Target, a phage protein from the Bacillus cereus group: MERQMDLREVKKKINESRVSKLQVELFNWNGDEDESGFDLMVNLLDSDGDLIKDMVVIEYKQEEEKQAQAEAKKIHKKLSEHYTWMEVKYTETHE

Starting nanobody: QVQLVESGGGLVRPGGSLRLSCAASGSKITLSPMGWYRQAPGKQRELVARITFSGNARYADSVKGRFTISRDNAKNAVYLQMNSLKPEDTAVYYCNAYGPGEPGGNYWGQGTQVTVSS

Folding the sequences together gives this model.
Amino acid sequence: MERQMDLREVKKKINESRVSKLQVELFNWNGDEDESGFDLMVNLLDSDGDLIKDMVVIEYKQEEEKQAQAEAKKIHKKLSEHYTWMEVKYTETHE
Amino acid sequence: QVQLVESGGGLVRPGGSLRLSCAASGSKITLSPMGWYRQAPGKQRELVARITFSGNARYADSVKGRFTISRDNAKNAVYLQMNSLKPEDTAVYYCNAYGPGEPGGNYWGQGTQVTVSS
């Protein structure tokens, strides 16, 4: 993994923004050849559904799919429990 | 309706450079991720490069160090600077973009031909 962002840093970025909706997204991308992977993202959206910011929180290799899904669901749960006044959506996007 | 329009393809000698551009029209929202795929005759379409709204970029290993992706968020535009081009880079290059959080809502351009030949 090249970079991880701790949940406290994620919350700081959310609190600095005028966010109306949050989305935890696990984005499955294809590499060339046989390698692919997952970006665990937190997307910050305004009331019109437009991006304020997207953050790649953790990058996973393809063989780490179960770990990626577990962490994405954990982050989704924690953010939903903390930001009770807004919609926090979970999505898996596959290419 | 969102439309992606590519430009900048063409014929170039090995070692040359090209810059591809893709602009979105008809979108009320910022698109992310945006990127480039390519397809050579008889091959499957493959990722070349992808960039998020906030600037996180990924590259196929075959182009790393030679190609640079960038974007202009205000224009919903994405660019691919291609340097040190090789004959194996010959392909149709397609612009691709997603609406954030819309797993079935990706968009594709019609493609622009890049040919690298002596």
């Amino acid at each position: 993994m090249e970079r991880q962002m701790d949940l406290r840093e994620v919350k700081k970025k959310i609190n600095e923004s005028r966010v109306s909706k949050l989305q935890v997204e696990l984005f499955n991308w294809n590499g060339d050849e046989d390698e692919s992977g997952f970006d665990l993202m937190v997307n910050l959206l305004d009331s019109d559904g437009d991006l304020i910011k997207d953050m790649v929180v953790i990058e996973y290799k393809q063989e780490e799919e179960k770990q990626a899904q577990a962490e994405a669901k954990k982050i989704h749960k924690k953010l939903s429990e903390h930001y009770t006044w807004m919609e926090v959506k979970y999505t898996e996007t596959h290419e | 309706q969102v439309q992606l329009v590519e430009s900048g393809g063409g014929l170039v000698r090995p070692g040359g450079s090209l810059r591809l551009s893709c602009a979105a029209s008809g979108s009320k929202i910022t698109l992310s991720p945006m990127g480039w795929y390519r397809q050579a005759p008889g091959k499957q379409r493959e990722l070349v490069a992808r960039i998020t709204f906030s600037g996180n970029a990924r590259y196929a290993d075959s182009v790393k160090g030679r190609f640079t992706i960038s974007r202009d968020n205000a224009k919903n535009a994405v660019y691919l600077q291609m340097n040190s081009l090789k004959p194996e880079d010959t392909a149709v290059y397609y612009c691709n973009a997603y609406g954030p959080g819309e797993p079935g809502g990706n968009y594709w351009g019609q493609g622009t031909q890049v040919t690298v030949s002596s």

The site spans target strands bearing Phe27 and Asp54 and neighbouring loops rich in acidic residues. Nanobody numbering is sequential, and the incumbent is the best design so far. All structures and binding outcomes here are computed, not measured.

## Variant 1

Q: Consider I29S, T30D, S54D and P103L together. Do they raise, lower or preserve predicted binding?

A: They lower it. In CDR2, the new Asp54 gains a salt bridge to target Lys53 but replaces serine's side-chain hydrogen bonding to target Asp54 with like-charge proximity. In CDR1, Ser29 hydrogen-bonds to target Asp50, while Asp30 loses its backbone bond there. Added acid may suit this surface poorly, though no substitution is isolated.

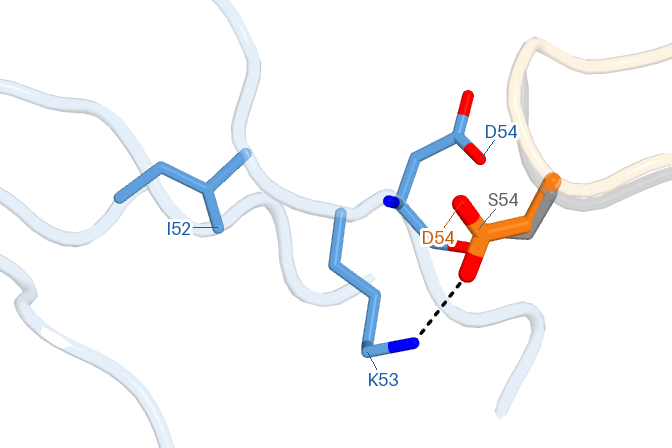
S54D near target Ile52, Lys53 and Asp54, with the old side chain gray, the new orange and target residues blue. Throughout, dashed lines are the polar contacts of just the one model drawn; some don't hold up in repeat predictions, and the text doesn't count them.

## Variant 2

Q: I need a binder at least as good as the incumbent. Does T30V clear that bar?

A: No, it is predicted to fall short. Valine packs against target Leu51, but the backbone hydrogen bond to Asp50 disappears. Threonine's hydroxyl may help position the loop.

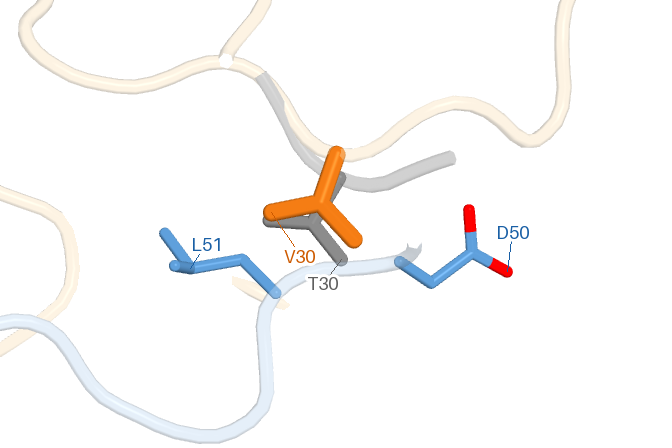
T30V beside target Asp50 and Leu51.

## Variant 3

Q: What verdict would you give I29N, P33F, F53Y and G99P?

A: Favourable; predicted binding goes up, and this becomes the incumbent. In CDR1, Phe33 extends proline's contact with target Phe27 to Trp29 and Met41, while Asn29 trades packing for hydrogen bonds to target Asp50 and the Asp48 backbone. In CDR2, Tyr53 adds a bond to the target's Leu51 backbone. Pro99 makes no lasting contact. The credit belongs to the group.

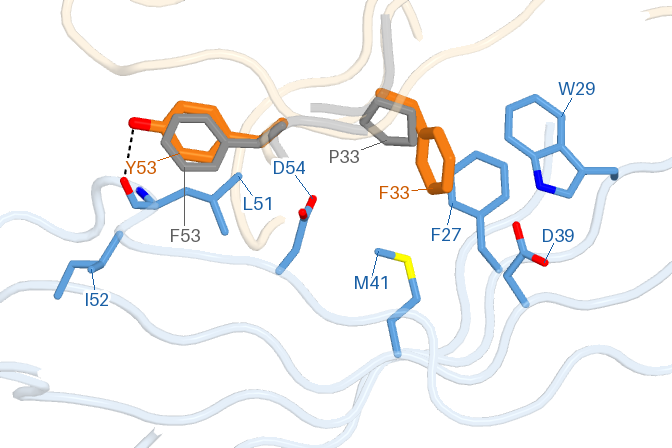
F53Y and P33F with target Phe27, Trp29, Met41, Leu51 and Ile52.

## Variant 4

Q: Consider Y53H. Does it raise, lower or preserve predicted binding?

A: It lowers it. Histidine still touches target Leu51 but loses the bond to its backbone and the packing on Ile52. The smaller ring probably lacks the reach.

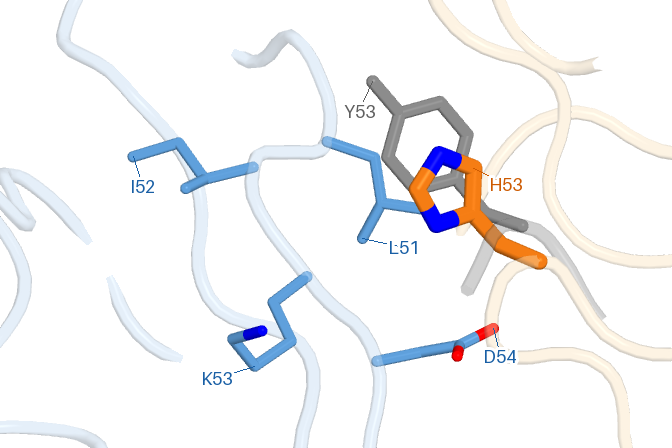
Y53H beside target Leu51 through Asp54.

## Variant 5

Q: Does R50F at least equal the incumbent?

A: No, its predicted binding falls far short. In CDR2, Arg50 lies against target Trp29; phenylalanine touches Phe27 too, yet the binder's Thr30 and Tyr53 each lose hydrogen bonding. Removing positive charge near target Asp39, arginine's salt-bridge partner in the starting design, plausibly outweighs the extra packing.

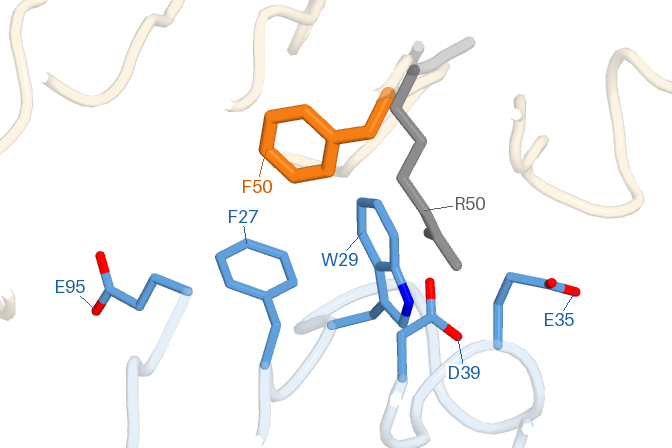
R50F near target Phe27, Trp29, Glu35 and Asp39.

## Variant 6

Q: What is your verdict on Y53I, Y59S, P103E and G104L?

A: Strongly unfavourable; predicted binding plunges, with no reliable placement on the target. Losing Tyr53's ring and adding an acid in CDR3 are possible causes, but there are no trustworthy contacts to check.

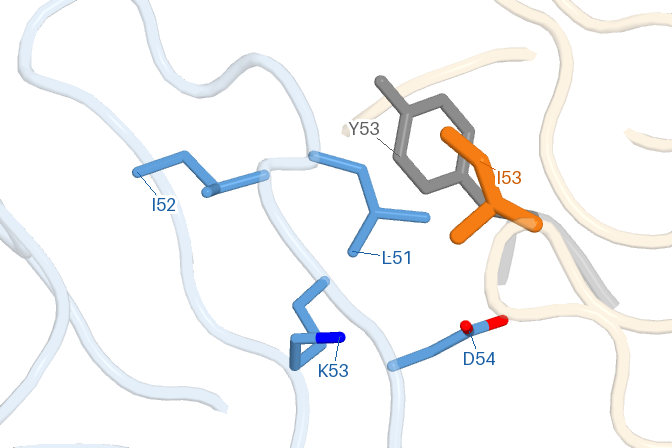
Y53I with target Leu51 through Asp54.

## Variant 7

Q: Consider the reversion F33P. Which way does predicted binding move?

A: Down. Proline keeps target Phe27 but gives up Trp29 and Met41, and hydrogen bonds to the target's Asp50 and Leu51 also go. This isolates Phe33 as a contributor, probably through covering that hydrophobic patch.

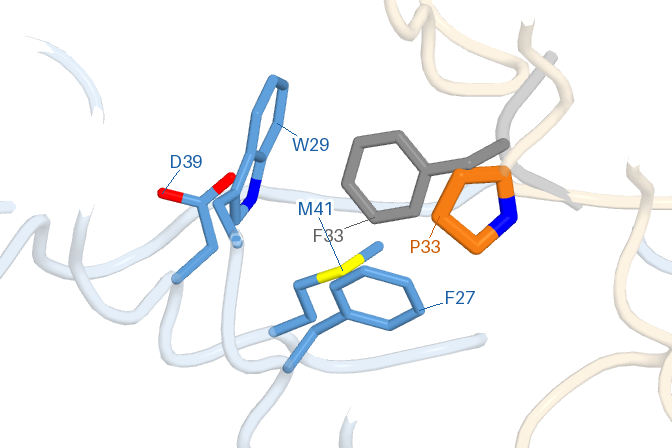
F33P facing target Phe27, Trp29 and Met41.

## Variant 8

Q: I need to match the incumbent. Do T52L, R58K, Y59W and P103E together manage it?

A: No, they are predicted to fall far below it. In CDR2, Leu52 gains packing on target Met41, Lys58 keeps arginine's salt bridges to Asp39 and Glu59, and Trp59 stays peripheral. Glu103 loses proline's contact with target Thr91. The binder's Thr30, Tyr53 and Ser54 lose bonds to the target backbone, suggesting a shifted fit with no single identifiable cause.

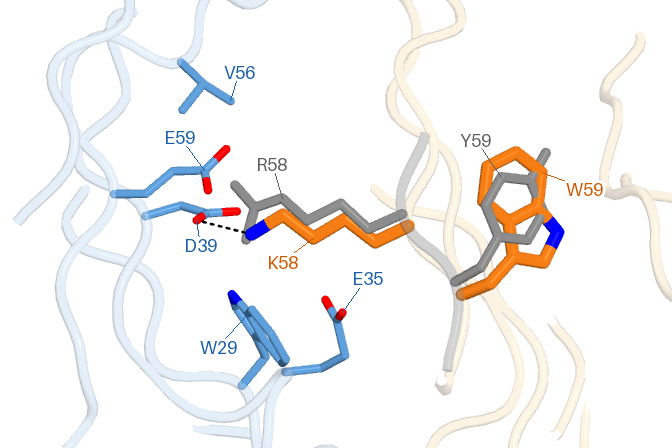
R58K and Y59W near target Trp29, Glu35, Asp39 and Glu59.

## Variant 9

Q: What verdict would you give R50Q, T52H, R58E and Y98F?

A: Strongly unfavourable; predicted binding drops sharply and no dependable pose emerges. The binder loses Arg50's charge and reverses Arg58's where it had paired with target Asp39 and Glu59. Electrostatic mismatch is plausible, though the other substitutions may contribute.

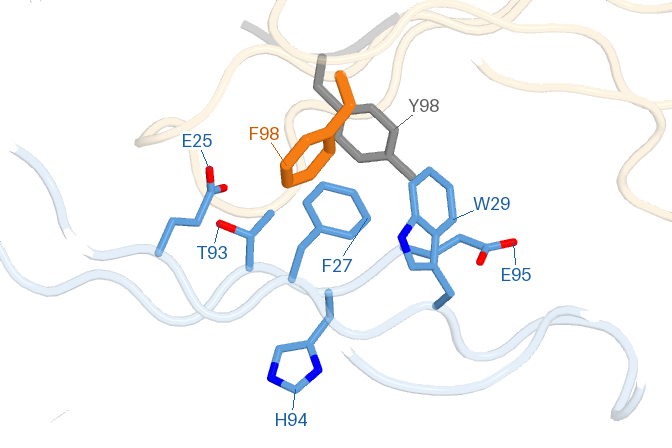
Y98F, overlaid on the earlier design's pose, near target Phe27, Trp29 and Thr93.

## Variant 10

Q: Consider S54F. Does it raise, lower or preserve predicted binding?

A: It lowers it greatly, leaving the binding position uncertain. Serine bonds to target Asp54 through both backbone and side chain. Phenylalanine lacks the hydroxyl and probably crowds this close pairing.

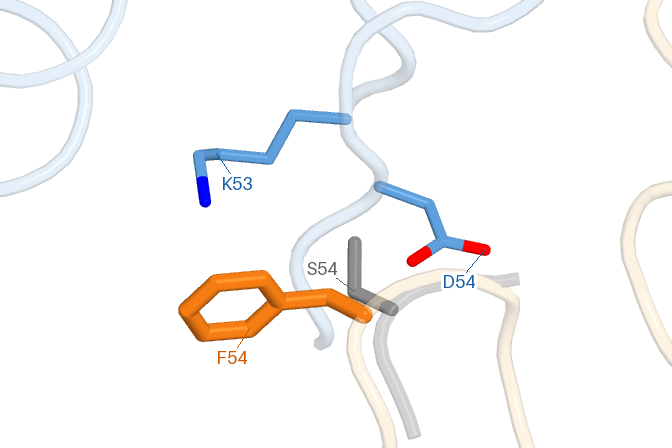
S54F beside target Lys53 and Asp54.

## Variant 11

Q: Does R58K alone meet the incumbent's standard?

A: Yes, it surpasses it in prediction and is carried forward. Lysine gives up the salt bridges to target Asp39 and Glu59. Meanwhile the binder's Tyr98 gains packing on target Trp29, and its Asp61 is no longer close to target Glu35. These contacts do not clearly explain the gain.

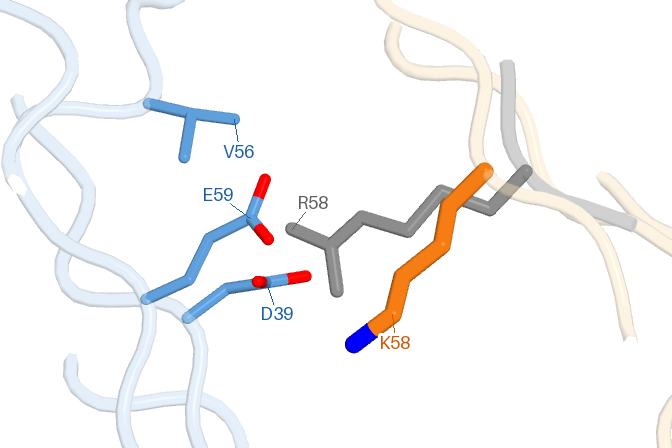
R58K near target Asp39, Val56 and Glu59.

## Variant 12

Q: What verdict would you give N56Y?

A: Favourable; predicted binding rises, giving a new incumbent. This CDR2 tyrosine keeps asparagine's contact with target Val56 and also packs against and hydrogen-bonds to Glu59. The binder's Lys58 and Lys64 gain salt bridges to target Glu35. A ring with a polar tip seems suited to this partly hydrophobic, partly charged spot.

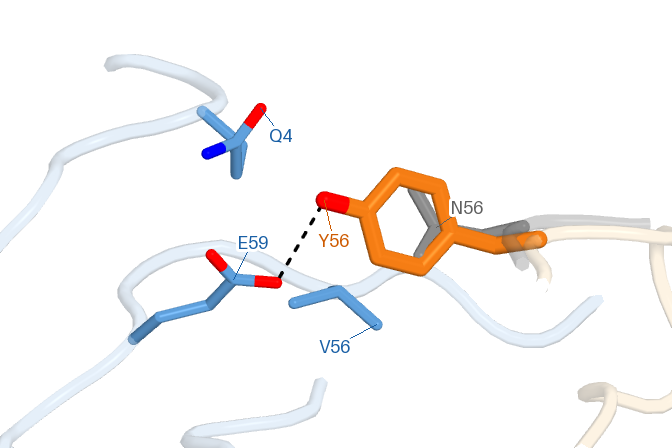
N56Y beside target Val56 and Glu59.

## Variant 13

Q: Consider T30S. Does it raise, lower or preserve predicted binding?

A: It roughly preserves it, and Thr30 stays. Serine loses packing on target Asp50 but retains the hydrogen bonds to Asp50 and Leu51. Together with the valine result, this suggests the hydroxyl matters more than the methyl.

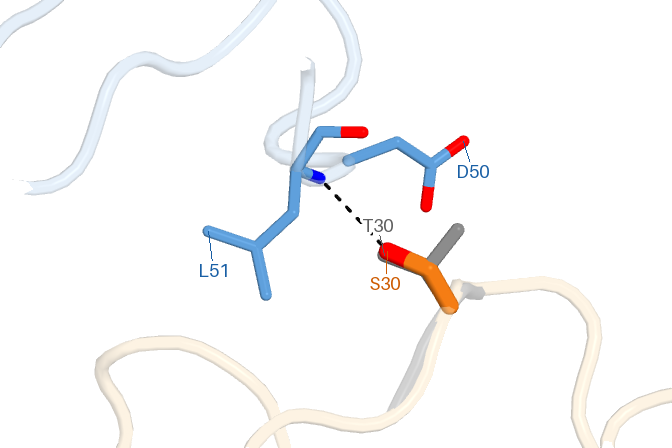
T30S beside target Asp50 and Leu51.

## Variant 14

Q: Does Y53H, made on the current incumbent, clear the bar?

A: No, it is again predicted to fall short. Histidine loses packing on target Ile52 and Lys53 and the bond to Leu51's backbone. The same result in both backgrounds supports a need for the larger ring.

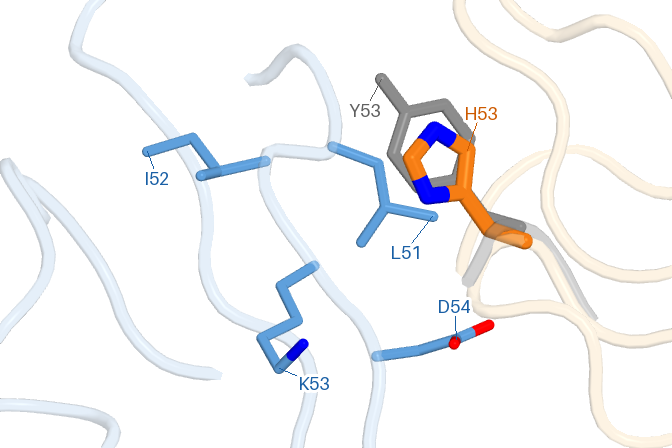
Y53H with target Leu51, Ile52, Lys53 and Asp54.

## Variant 15

Q: What is your verdict on K28H?

A: Neutral; predicted binding is about flat, so Lys28 stays. Either side chain only grazes target Asp50, which probably explains why this CDR1 charge is dispensable.

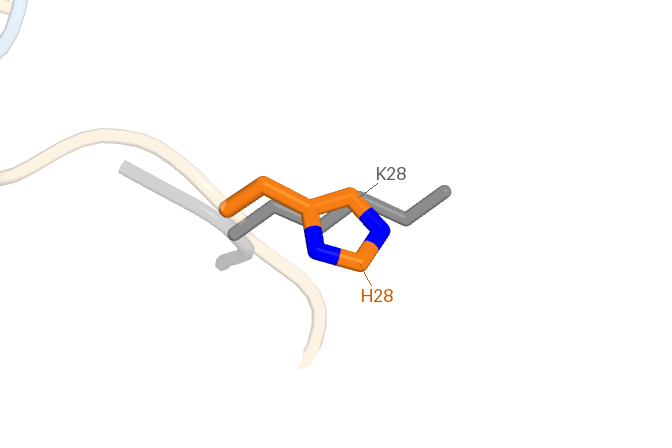
K28H, with no target residue near enough to draw.

## Variant 16

Q: Consider F33M. What happens to predicted binding?

A: It falls. Methionine retains target Phe27 and Met41 but, like proline, misses Trp29. The binder's Arg50 and Lys58 also lose their bonds to target Glu35. Hydrophobicity alone seems insufficient without the ring's shape.

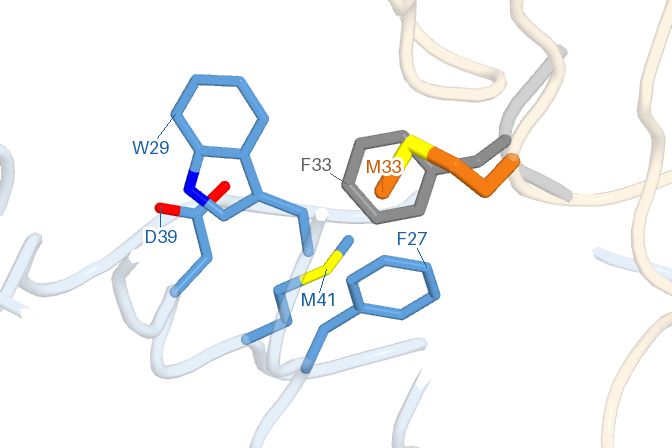
F33M facing target Phe27, Trp29 and Met41.

## Variant 17

Q: I need a binder no worse than the incumbent. Does Y98E qualify?

A: No, it is predicted to be far worse. In CDR3, Tyr98 rests on target Phe27 and Trp29. Glutamate loses Trp29 and approaches target Glu25, so poorer packing and repulsion probably combine.

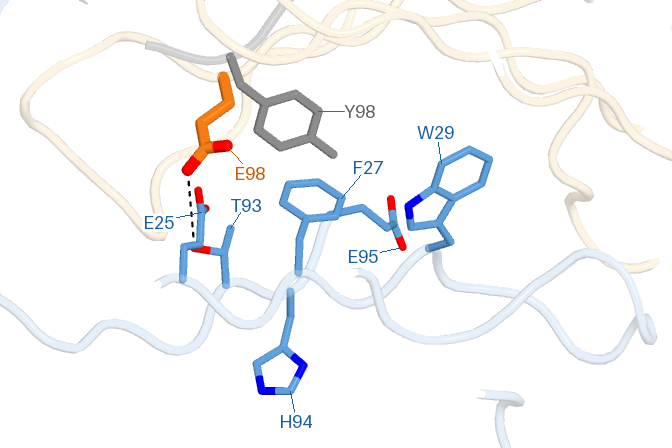
Y98E near target Glu25, Phe27 and Trp29.

## The resulting design

Variant 12 is the overall best, with predicted binding far above the start and a confidently modelled interface. It carries I29N, P33F, F53Y, N56Y, R58K and G99P.

Final sequence: QVQLVESGGGLVRPGGSLRLSCAASGSKNTLSFMGWYRQAPGKQRELVARITYSGYAKYADSVKGRFTISRDNAKNAVYLQMNSLKPEDTAVYYCNAYPPGEPGGNYWGQGTQVTVSS

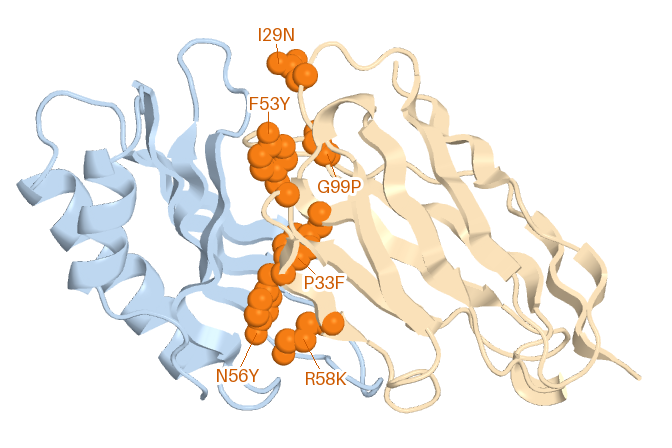
The final complex, with the target pale blue, the binder pale orange and side chains differing from the start as orange spheres.

The predictions favour aromatic rings at binder positions 33 and 98, covering target Phe27 and Trp29. They favour tyrosine at 53, along target Leu51 to Lys53, and at 56, against target Val56 and Glu59. Small hydroxyl-bearing side chains suit binder position 30, beside target Asp50 and Leu51, and position 54, against target Asp54. Arginine at 50 and lysine at 58 complement the target's Glu35, Asp39 and Glu59.

The same predictions argue against shrinking or replacing the rings at 33 and 53, putting a bulky ring at 54, or exchanging Arg50 or Thr30 for a nonpolar residue. They also discourage new acids facing this acidic surface: every variant that adds one fares worse, although only Y98E tests such a substitution alone.